The target was a CsbD family protein from Saccharibacillus: METKVIKGRWNQTQHEAKKQWSKLTEADLAYIDGEKDRLIEKVRERYGHDAEAAELEYKSWASALTTGGNR

The starting antibody Fv, numbered sequentially along each chain, was: VH: QVQLVQSGAEVKKPGASVKVSCKGSGYIFDISTMHWVRQAPGQRLEWIGEIDPEYGETKYNQKFKGRVTLTVDISASTAYMELSSLRSEDTAVYYCARVRGRAWLSSDVIWGQGTLVTVSS VL: DVVMTQSPLSLPVTPGEPASISCRSSQSLLNSLGLNYLNWYLQKPGQSPQLLIRGAPYRASGVPDRFSGSGSGTDFTLKISRVEAEDVGVYYCMQGLQLPFTFGQGTKVEIK

Predicted complex (target, then binder):
Amino acid sequence: METKVIKGRWNQTQHEAKKQWSKLTEADLAYIDGEKDRLIEKVRERYGHDAEAAELEYKSWASALTTGGNR
Amino acid sequence: QVQLVQSGAEVKKPGASVKVSCKGSGYIFDISTMHWVRQAPGQRLEWIGEIDPEYGETKYNQKFKGRVTLTVDISASTAYMELSSLRSEDTAVYYCARVRGRAWLSSDVIWGQGTLVTVSS
Amino acid sequence: DVVMTQSPLSLPVTPGEPASISCRSSQSLLNSLGLNYLNWYLQKPGQSPQLLIRGAPYRASGVPDRFSGSGSGTDFTLKISRVEAEDVGVYYCMQGLQLPFTFGQGTKVEIK
Repeated sequence: METKVIKGRWNQTQHEAKKQWSKLTEADLAYIDGEKDRLIEKVRERYGHDAEAAELEYKSWASALTTGGNR
Repeated sequence: QVQLVQSGAEVKKPGASVKVSCKGSGYIFDISTMHWVRQAPGQRLEWIGEIDPEYGETKYNQKFKGRVTLTVDISASTAYMELSSLRSEDTAVYYCARVRGRAWLSSDVIWGQGTLVTVSS
Repeated sequence: DVVMTQSPLSLPVTPGEPASISCRSSQSLLNSLGLNYLNWYLQKPGQSPQLLIRGAPYRASGVPDRFSGSGSGTDFTLKISRVEAEDVGVYYCMQGLQLPFTFGQGTKVEIK
């Protein structure tokens, strides 16, 4: 799923983000608001990842999102 | 901290079925995808399928479709793999593996200890 | 199915020496976002597989920096800069791009 589609569907995809990164709080999800850079920022904060690891996980997660995964 | 504990070894005759359990702890069971992988003696690892406990969605290696059923019991934090119409070539160690979310490239891939299933006449 | 081919299949090494393992896929493992869906696992004798490298060069948490991964598309390499006794076992590459996920044949690393 492309970054611009994730931003436009954040209400729908934020559950999948919480599923991928269970350490994200509800306040984190609200702050992220579907923005890739903010999601990476919070993943780095909550998991202690460097920028490369967080980017890897974001791209992997985004690639795994499907129409069926939108649930 | 994250742990997957599988049921014990099984000995089966050809044509029977086996059901292997995998109990997870130390994580949120229903939001993590459970994969199943087997390894026959001296052979490479072979992916069987996956189940998303939250939605009940399954994906199977087509090699096993029709003979394998993946299920979960969320209240027991346990995943099950049932393989039917067993043959001698199904003799293998069967592993469950937990992947955080849906992304196989995540940093959290934890494997169970393995369950030996022996199929012999 | 995507065919994963490793070489060598057997790799005896002297402790302290480097080791290098090749993995090739029958199709590109690079996705539209620039990720390579290639992982490396180590299966030590009598144990379950453990993740070493994800996404071609990225070490899993807790994996020593003597392990490094490289490559893209169809050709990938795992290197161990100085093999230690605890590194013995079978190393597998795995593709996670297309179902069914598939593994290489394994490379048995052993101390000679």

All structures and effects on binding were computational predictions, not measurements.

The first variant carried VL L33->N in CDR-L1, where the leucine had rested against target K59. Per the model, the swap probably boosted affinity, and the variant became the incumbent. The asparagine hydrogen-bonded to target S63 and the K59 backbone, suggesting that this helix surface suited a small polar group. Contacts also appeared with G68, N70 and R71 in the target's C-terminal tail.

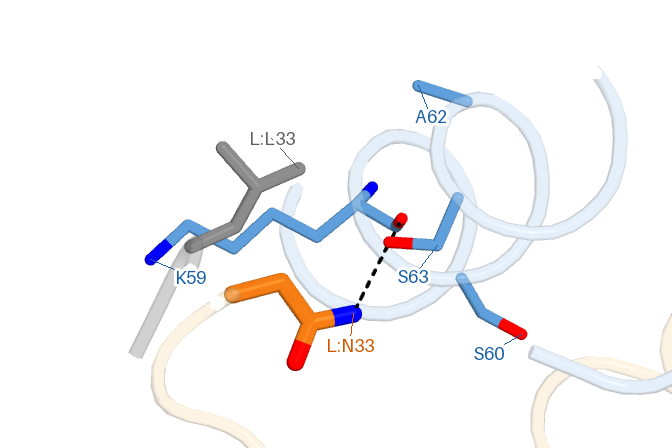
VL L33->N with target K59, S60, A62 and S63 (in close-ups, old side chain gray, new orange, target blue). Dashes in these pictures mark polar contacts in a single prediction; some don't hold up in repeat predictions, and the text doesn't count them.

VL Y58->D replaced a CDR-L2 tyrosine that lay against target E52 and L56. Set against the incumbent, this variant was predicted to be a far weaker binder. It could not be placed reliably on the target. A carboxylate would plausibly repel E52 and leave L56 uncovered.

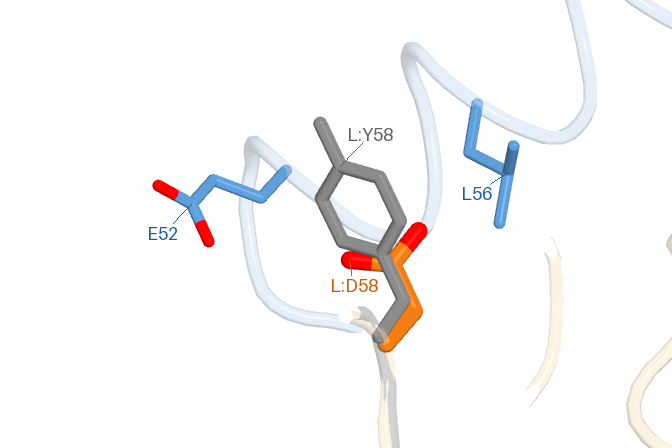
VL Y58->D, overlaid on the incumbent's pose, with target E52 and L56.

VL Y58->I exchanged the same ring, beside target E52 and L56, for a branched aliphatic group. Relative to the incumbent, the modelled interaction was neither clearly stronger nor weaker, and the tyrosine stayed. Isoleucine contacted target E52 and A53, so nonpolar packing apparently sufficed without a ring.

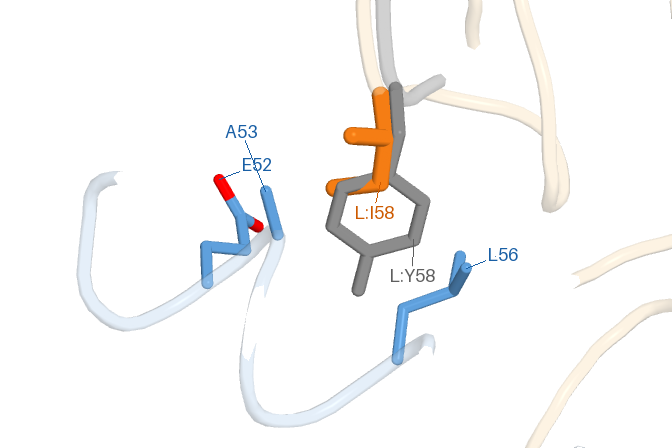
VL Y58->I with target E52, A53 and L56.

VL N33->L + R54->Y + F101->P altered the hydrogen-bonding asparagine, a framework arginine that touched target L56 and paired with E57, and a CDR-L3 ring against target N70. Introduced into the incumbent, the swaps produced a large loss in predicted binding. No dependable pose emerged. Removing the polar bonds may have contributed, but no single swap could be blamed.

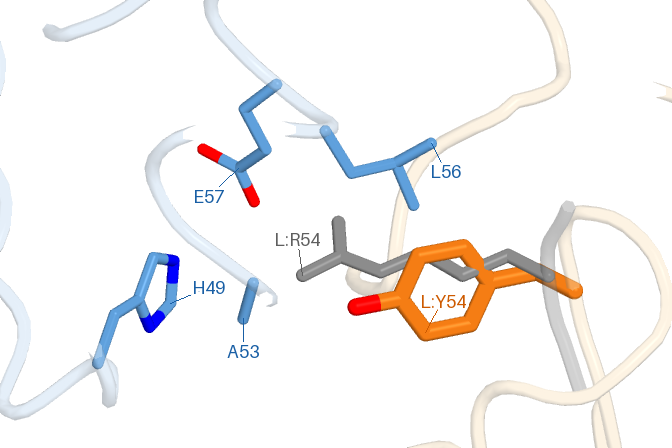
VL R54->Y with target H49, A53, L56 and E57.

VL G96->F added a ring at a CDR-L3 glycine that grazed target N70. Per the model, it probably lowered affinity. The phenylalanine only brushed target R71, while VH K59 lost its hydrogen bond to target G68 and VL F101 left target N70. The bulk may have displaced the tail while offering little in return.

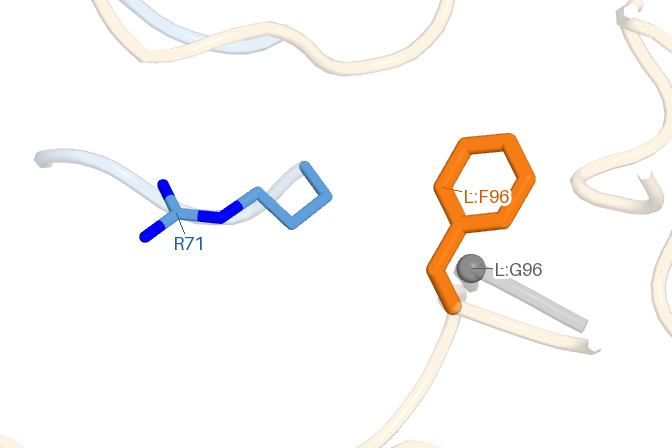
VL G96->F with target R71.

VH T33->F + VL Y58->V + VL G96->V changed a CDR-H1 threonine without steady contacts, the tyrosine on target E52 and L56, and the glycine near target N70. This variant was predicted to bind more strongly than the incumbent and replaced it. VL V58 covered target E52, A53 and L56, whereas VH F33 skimmed target K19 and N70, and VL V96 skimmed N70 and R71. VH A103 also reached R71. Better nonpolar fit was a possible cause, although the swaps' contributions were not separable.

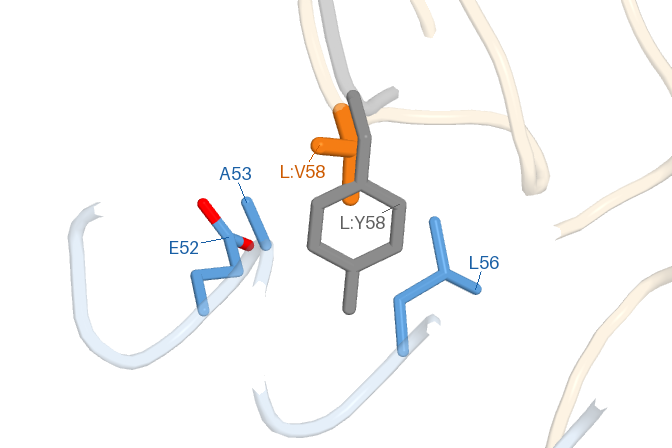
VL Y58->V with target E52, A53 and L56.

VH K59->L replaced a CDR-H2 lysine that now only grazed target G68 and G69. It left the computed interaction about as strong as the incumbent's and was not kept. Leucine met target R71, but VH A103 and VL Y37 lost that residue, suggesting an even trade.

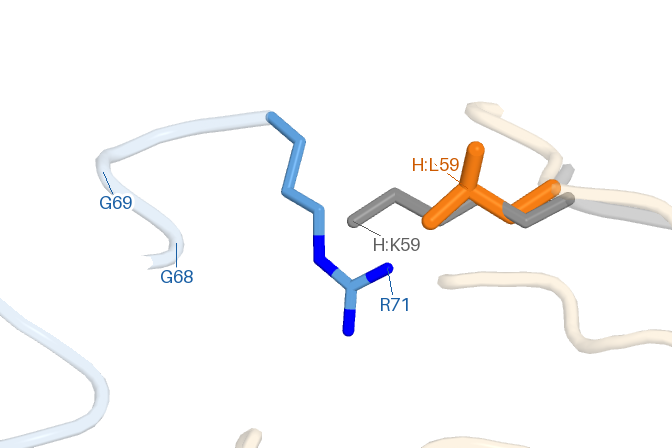
VH K59->L with target G68, G69 and R71.

VH I31->M + G101->R + R102->L involved three residues near target K19: I31 lay against it, G101 brushed it and Q20, and R102 formed a salt bridge with target E16. Introduced into the incumbent, they produced a loss in predicted binding. M31 kept its contact and L102 reached target W61, A64 and L65, but the E16 bridge vanished, as did that between VH D52 and target K19. R101 also put positive charge beside K19. Poorer charge pairing may have outweighed the new packing.

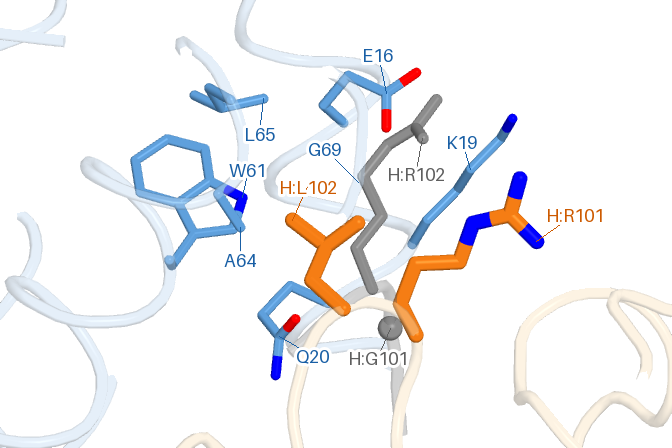
VH G101->R + R102->L with target E16, K19, Q20, W61, A64, L65 and G69.

VH R102->Y + A103->P + S106->W changed CDR-H3 residues that, respectively, paired with target E16, touched R71, and hydrogen-bonded to Q20 while contacting E57. Per the model, the set probably lowered affinity sharply. No trustworthy pose was obtained, leaving lost polar bonds, crowding and a proline-constrained loop as possible causes.

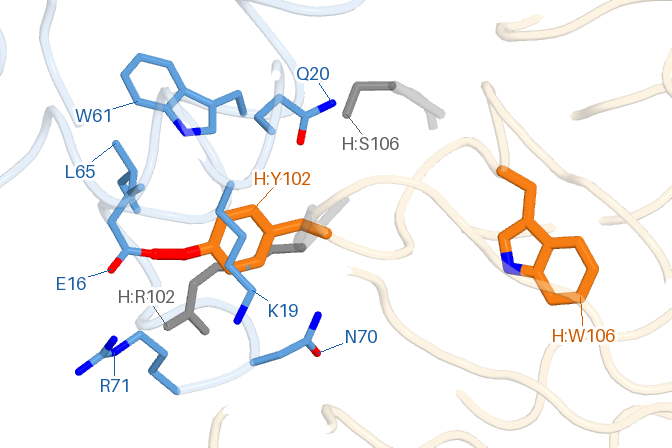
VH R102->Y + S106->W with target E16, K19, Q20, W61, L65, N70 and R71.

VH G101->D + VL R54->Q + VL G55->R replaced the glycine near target K19 and Q20, the arginine paired with target E57, and a CDR-L2 glycine grazing target L56. Set against the incumbent, the variant was a far weaker predicted binder. Its placement was uncertain. Losing the E57 bridge or crowding either glycine site could have been responsible.

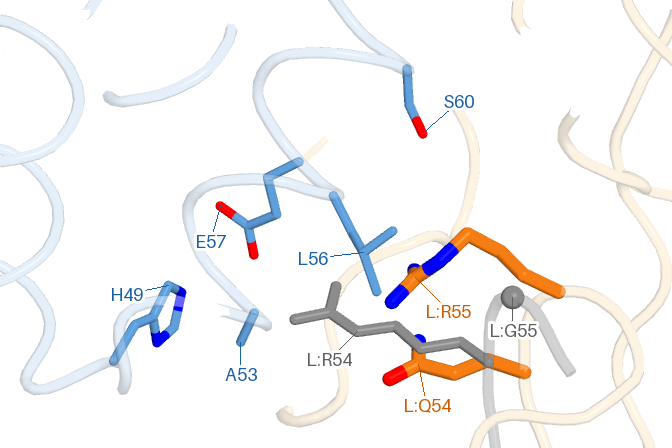
VL R54->Q + G55->R with target H49, A53, L56, E57 and S60.

VH G101->Y alone enlarged the CDR-H3 glycine beside target K19 and Q20. The modelled interaction was about unchanged, and the incumbent stood. Tyrosine hydrogen-bonded to target E16 and lay against E16, K19, Q20 and W61. These gains were perhaps offset by losing the VH D52 bridge to K19 and VH R100 contacts with target Q20 and Y47.

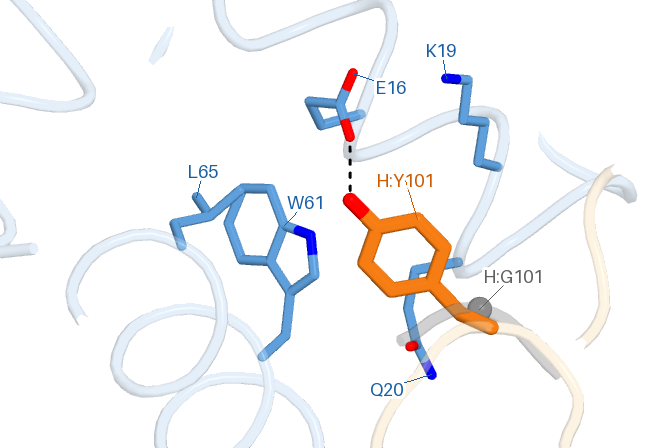
VH G101->Y with target E16, K19, Q20, W61 and L65.

VH E54->A truncated a CDR-H2 glutamate that hydrogen-bonded to target H15 and formed a salt bridge with K19. Introduced into the incumbent, it produced a loss in computed binding. Alanine made no lasting contact, and VH D52 also released K19, suggesting that the two carboxylates held this lysine together.

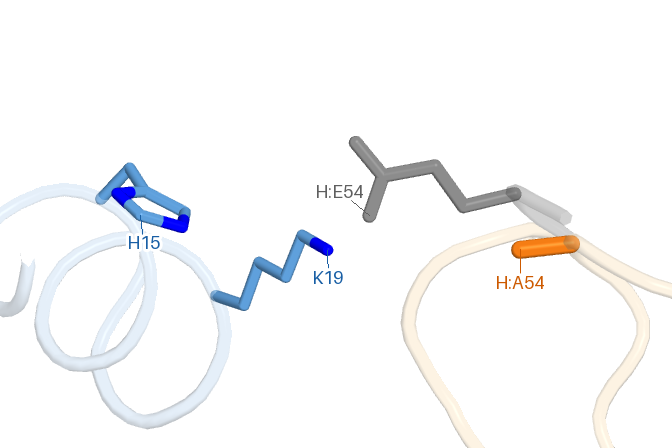
VH E54->A with target H15 and K19.

VL R54->L removed the charge from the framework residue contacting target L56 and E57. Per the model, it probably reduced affinity. Leucine still touched L56 but could not pair with E57, and VH S106 lost its hydrogen bonds to target Q20. The salt bridge may therefore have steadied the CDR-H3 contacts as well.

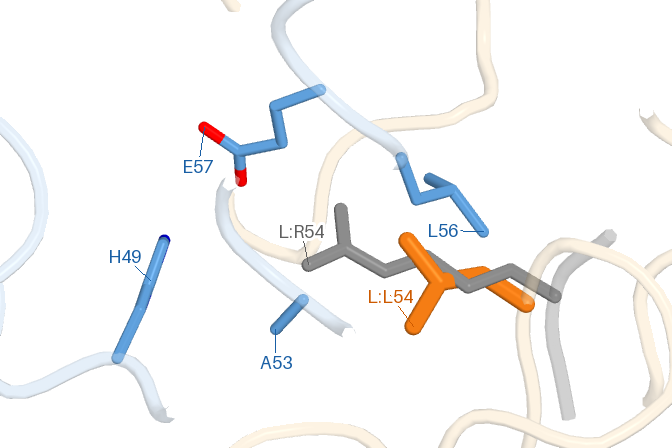
VL R54->L with target H49, A53, L56 and E57.

VL V96->E put an acid where valine had skimmed target N70 and R71. The variant was a stronger predicted binder than the incumbent and took its place. Glutamate formed a salt bridge and a backbone hydrogen bond with R71, which also gained contacts from VH R102 and VL F101. Complementary charge probably anchored the tail better than nonpolar bulk had.

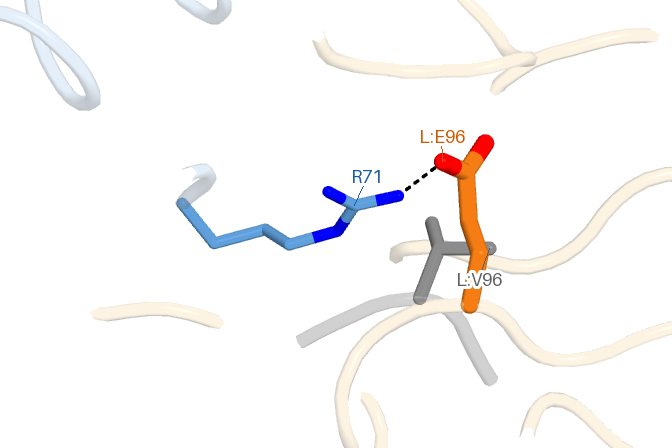
VL V96->E with target R71.

VH I31->W + VH W104->Y + VL L35->E changed the isoleucine on target K19, a CDR-H3 tryptophan grazing target R71, and a CDR-L1 leucine spanning target L56, K59 and S60. Relative to the incumbent, they made the modelled interaction much weaker. W31 met target K18 and S22, Y104 made a backbone hydrogen bond with target S60, and E35 paired with target K59. However, the pose shifted, and VH E54 lost target H15 while VH F33 lost K19. The new contacts apparently did not compensate.

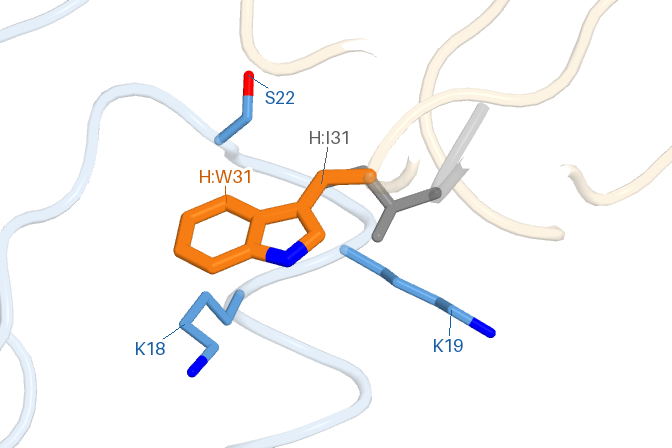
VH I31->W with target K18, K19 and S22.

VL Y37->F removed the hydroxyl from a CDR-L1 tyrosine lying against target R71. In the incumbent, it produced a loss in predicted binding. Phenylalanine touched target S60, S63 and R71, and other contacts formed, while some VH packing on target K19, Y47 and L56 disappeared. These mixed changes did not clearly explain the result.

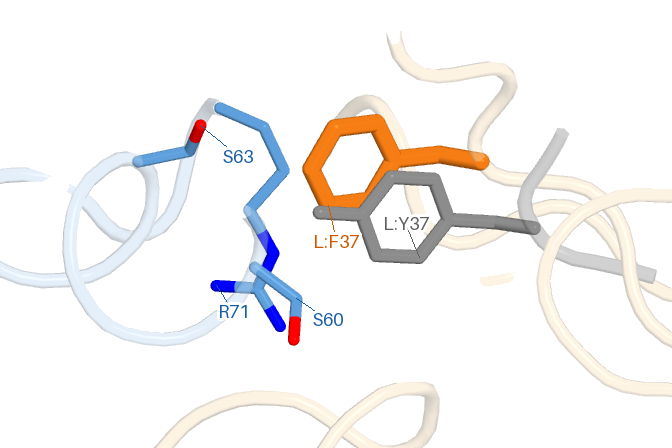
VL Y37->F with target S60, S63 and R71.

VL R54->N placed a short, neutral amide where arginine contacted target L56 and E57. Per the model, it probably lowered affinity greatly. Asparagine kept L56 but lost the E57 bridge, and hydrogen bonds from VH S106 to target Q20 and from VL E96 to target R71 disappeared. As with leucine, removing the charge seemed to loosen other parts of the interface.

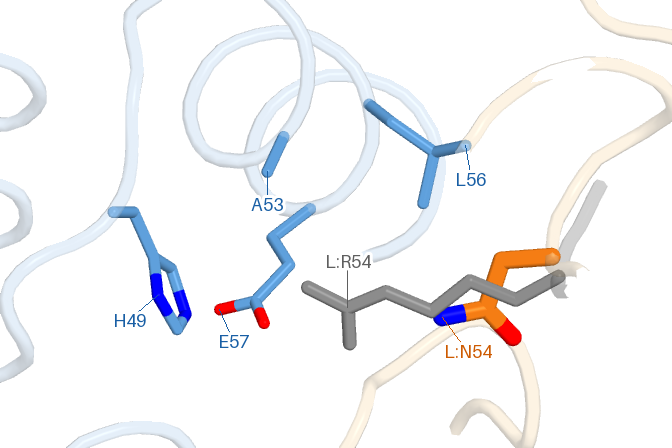
VL R54->N with target H49, A53, L56 and E57.

The best design overall carried VH T33->F + VL L33->N + VL Y58->V + VL G96->E. It had a confidently modelled interface and was predicted to bind far better than the start: VH: QVQLVQSGAEVKKPGASVKVSCKGSGYIFDISFMHWVRQAPGQRLEWIGEIDPEYGETKYNQKFKGRVTLTVDISASTAYMELSSLRSEDTAVYYCARVRGRAWLSSDVIWGQGTLVTVSS VL: DVVMTQSPLSLPVTPGEPASISCRSSQSLLNSNGLNYLNWYLQKPGQSPQLLIRGAPVRASGVPDRFSGSGSGTDFTLKISRVEAEDVGVYYCMQELQLPFTFGQGTKVEIK

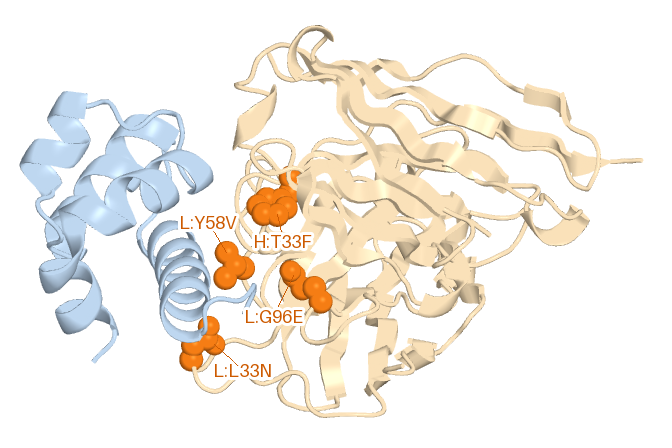
The final complex, with the target pale blue, the binder pale orange and side chains differing from the start as orange spheres.

The predictions favored a binder that matched the target's exposed charges: acids at VH 52 and 54 for target K19, an acid at VL 96 for target R71, arginines at VH 100 and VL 54 for target E57, and arginine at VH 102 for target E16. Single swaps supported this most directly at VH 54, VL 54 and VL 96. Small polar residues suited VH 106, which bonded to target Q20, and VL 33, although that asparagine ultimately only rested against target S63.

Nonpolar packing completed the preferred interface, with VH I31 and F33 on target K19, VH L105 and VL L35 and V58 on target L56, and VL Y37, L97 and F101 around target R71. The predictions disfavored neutral replacements at VL 54, truncation of VH E54, aspartate at VL 58, and phenylalanine at VL 37 or 96. Extra contacts generally brought no predicted benefit when they displaced established salt bridges.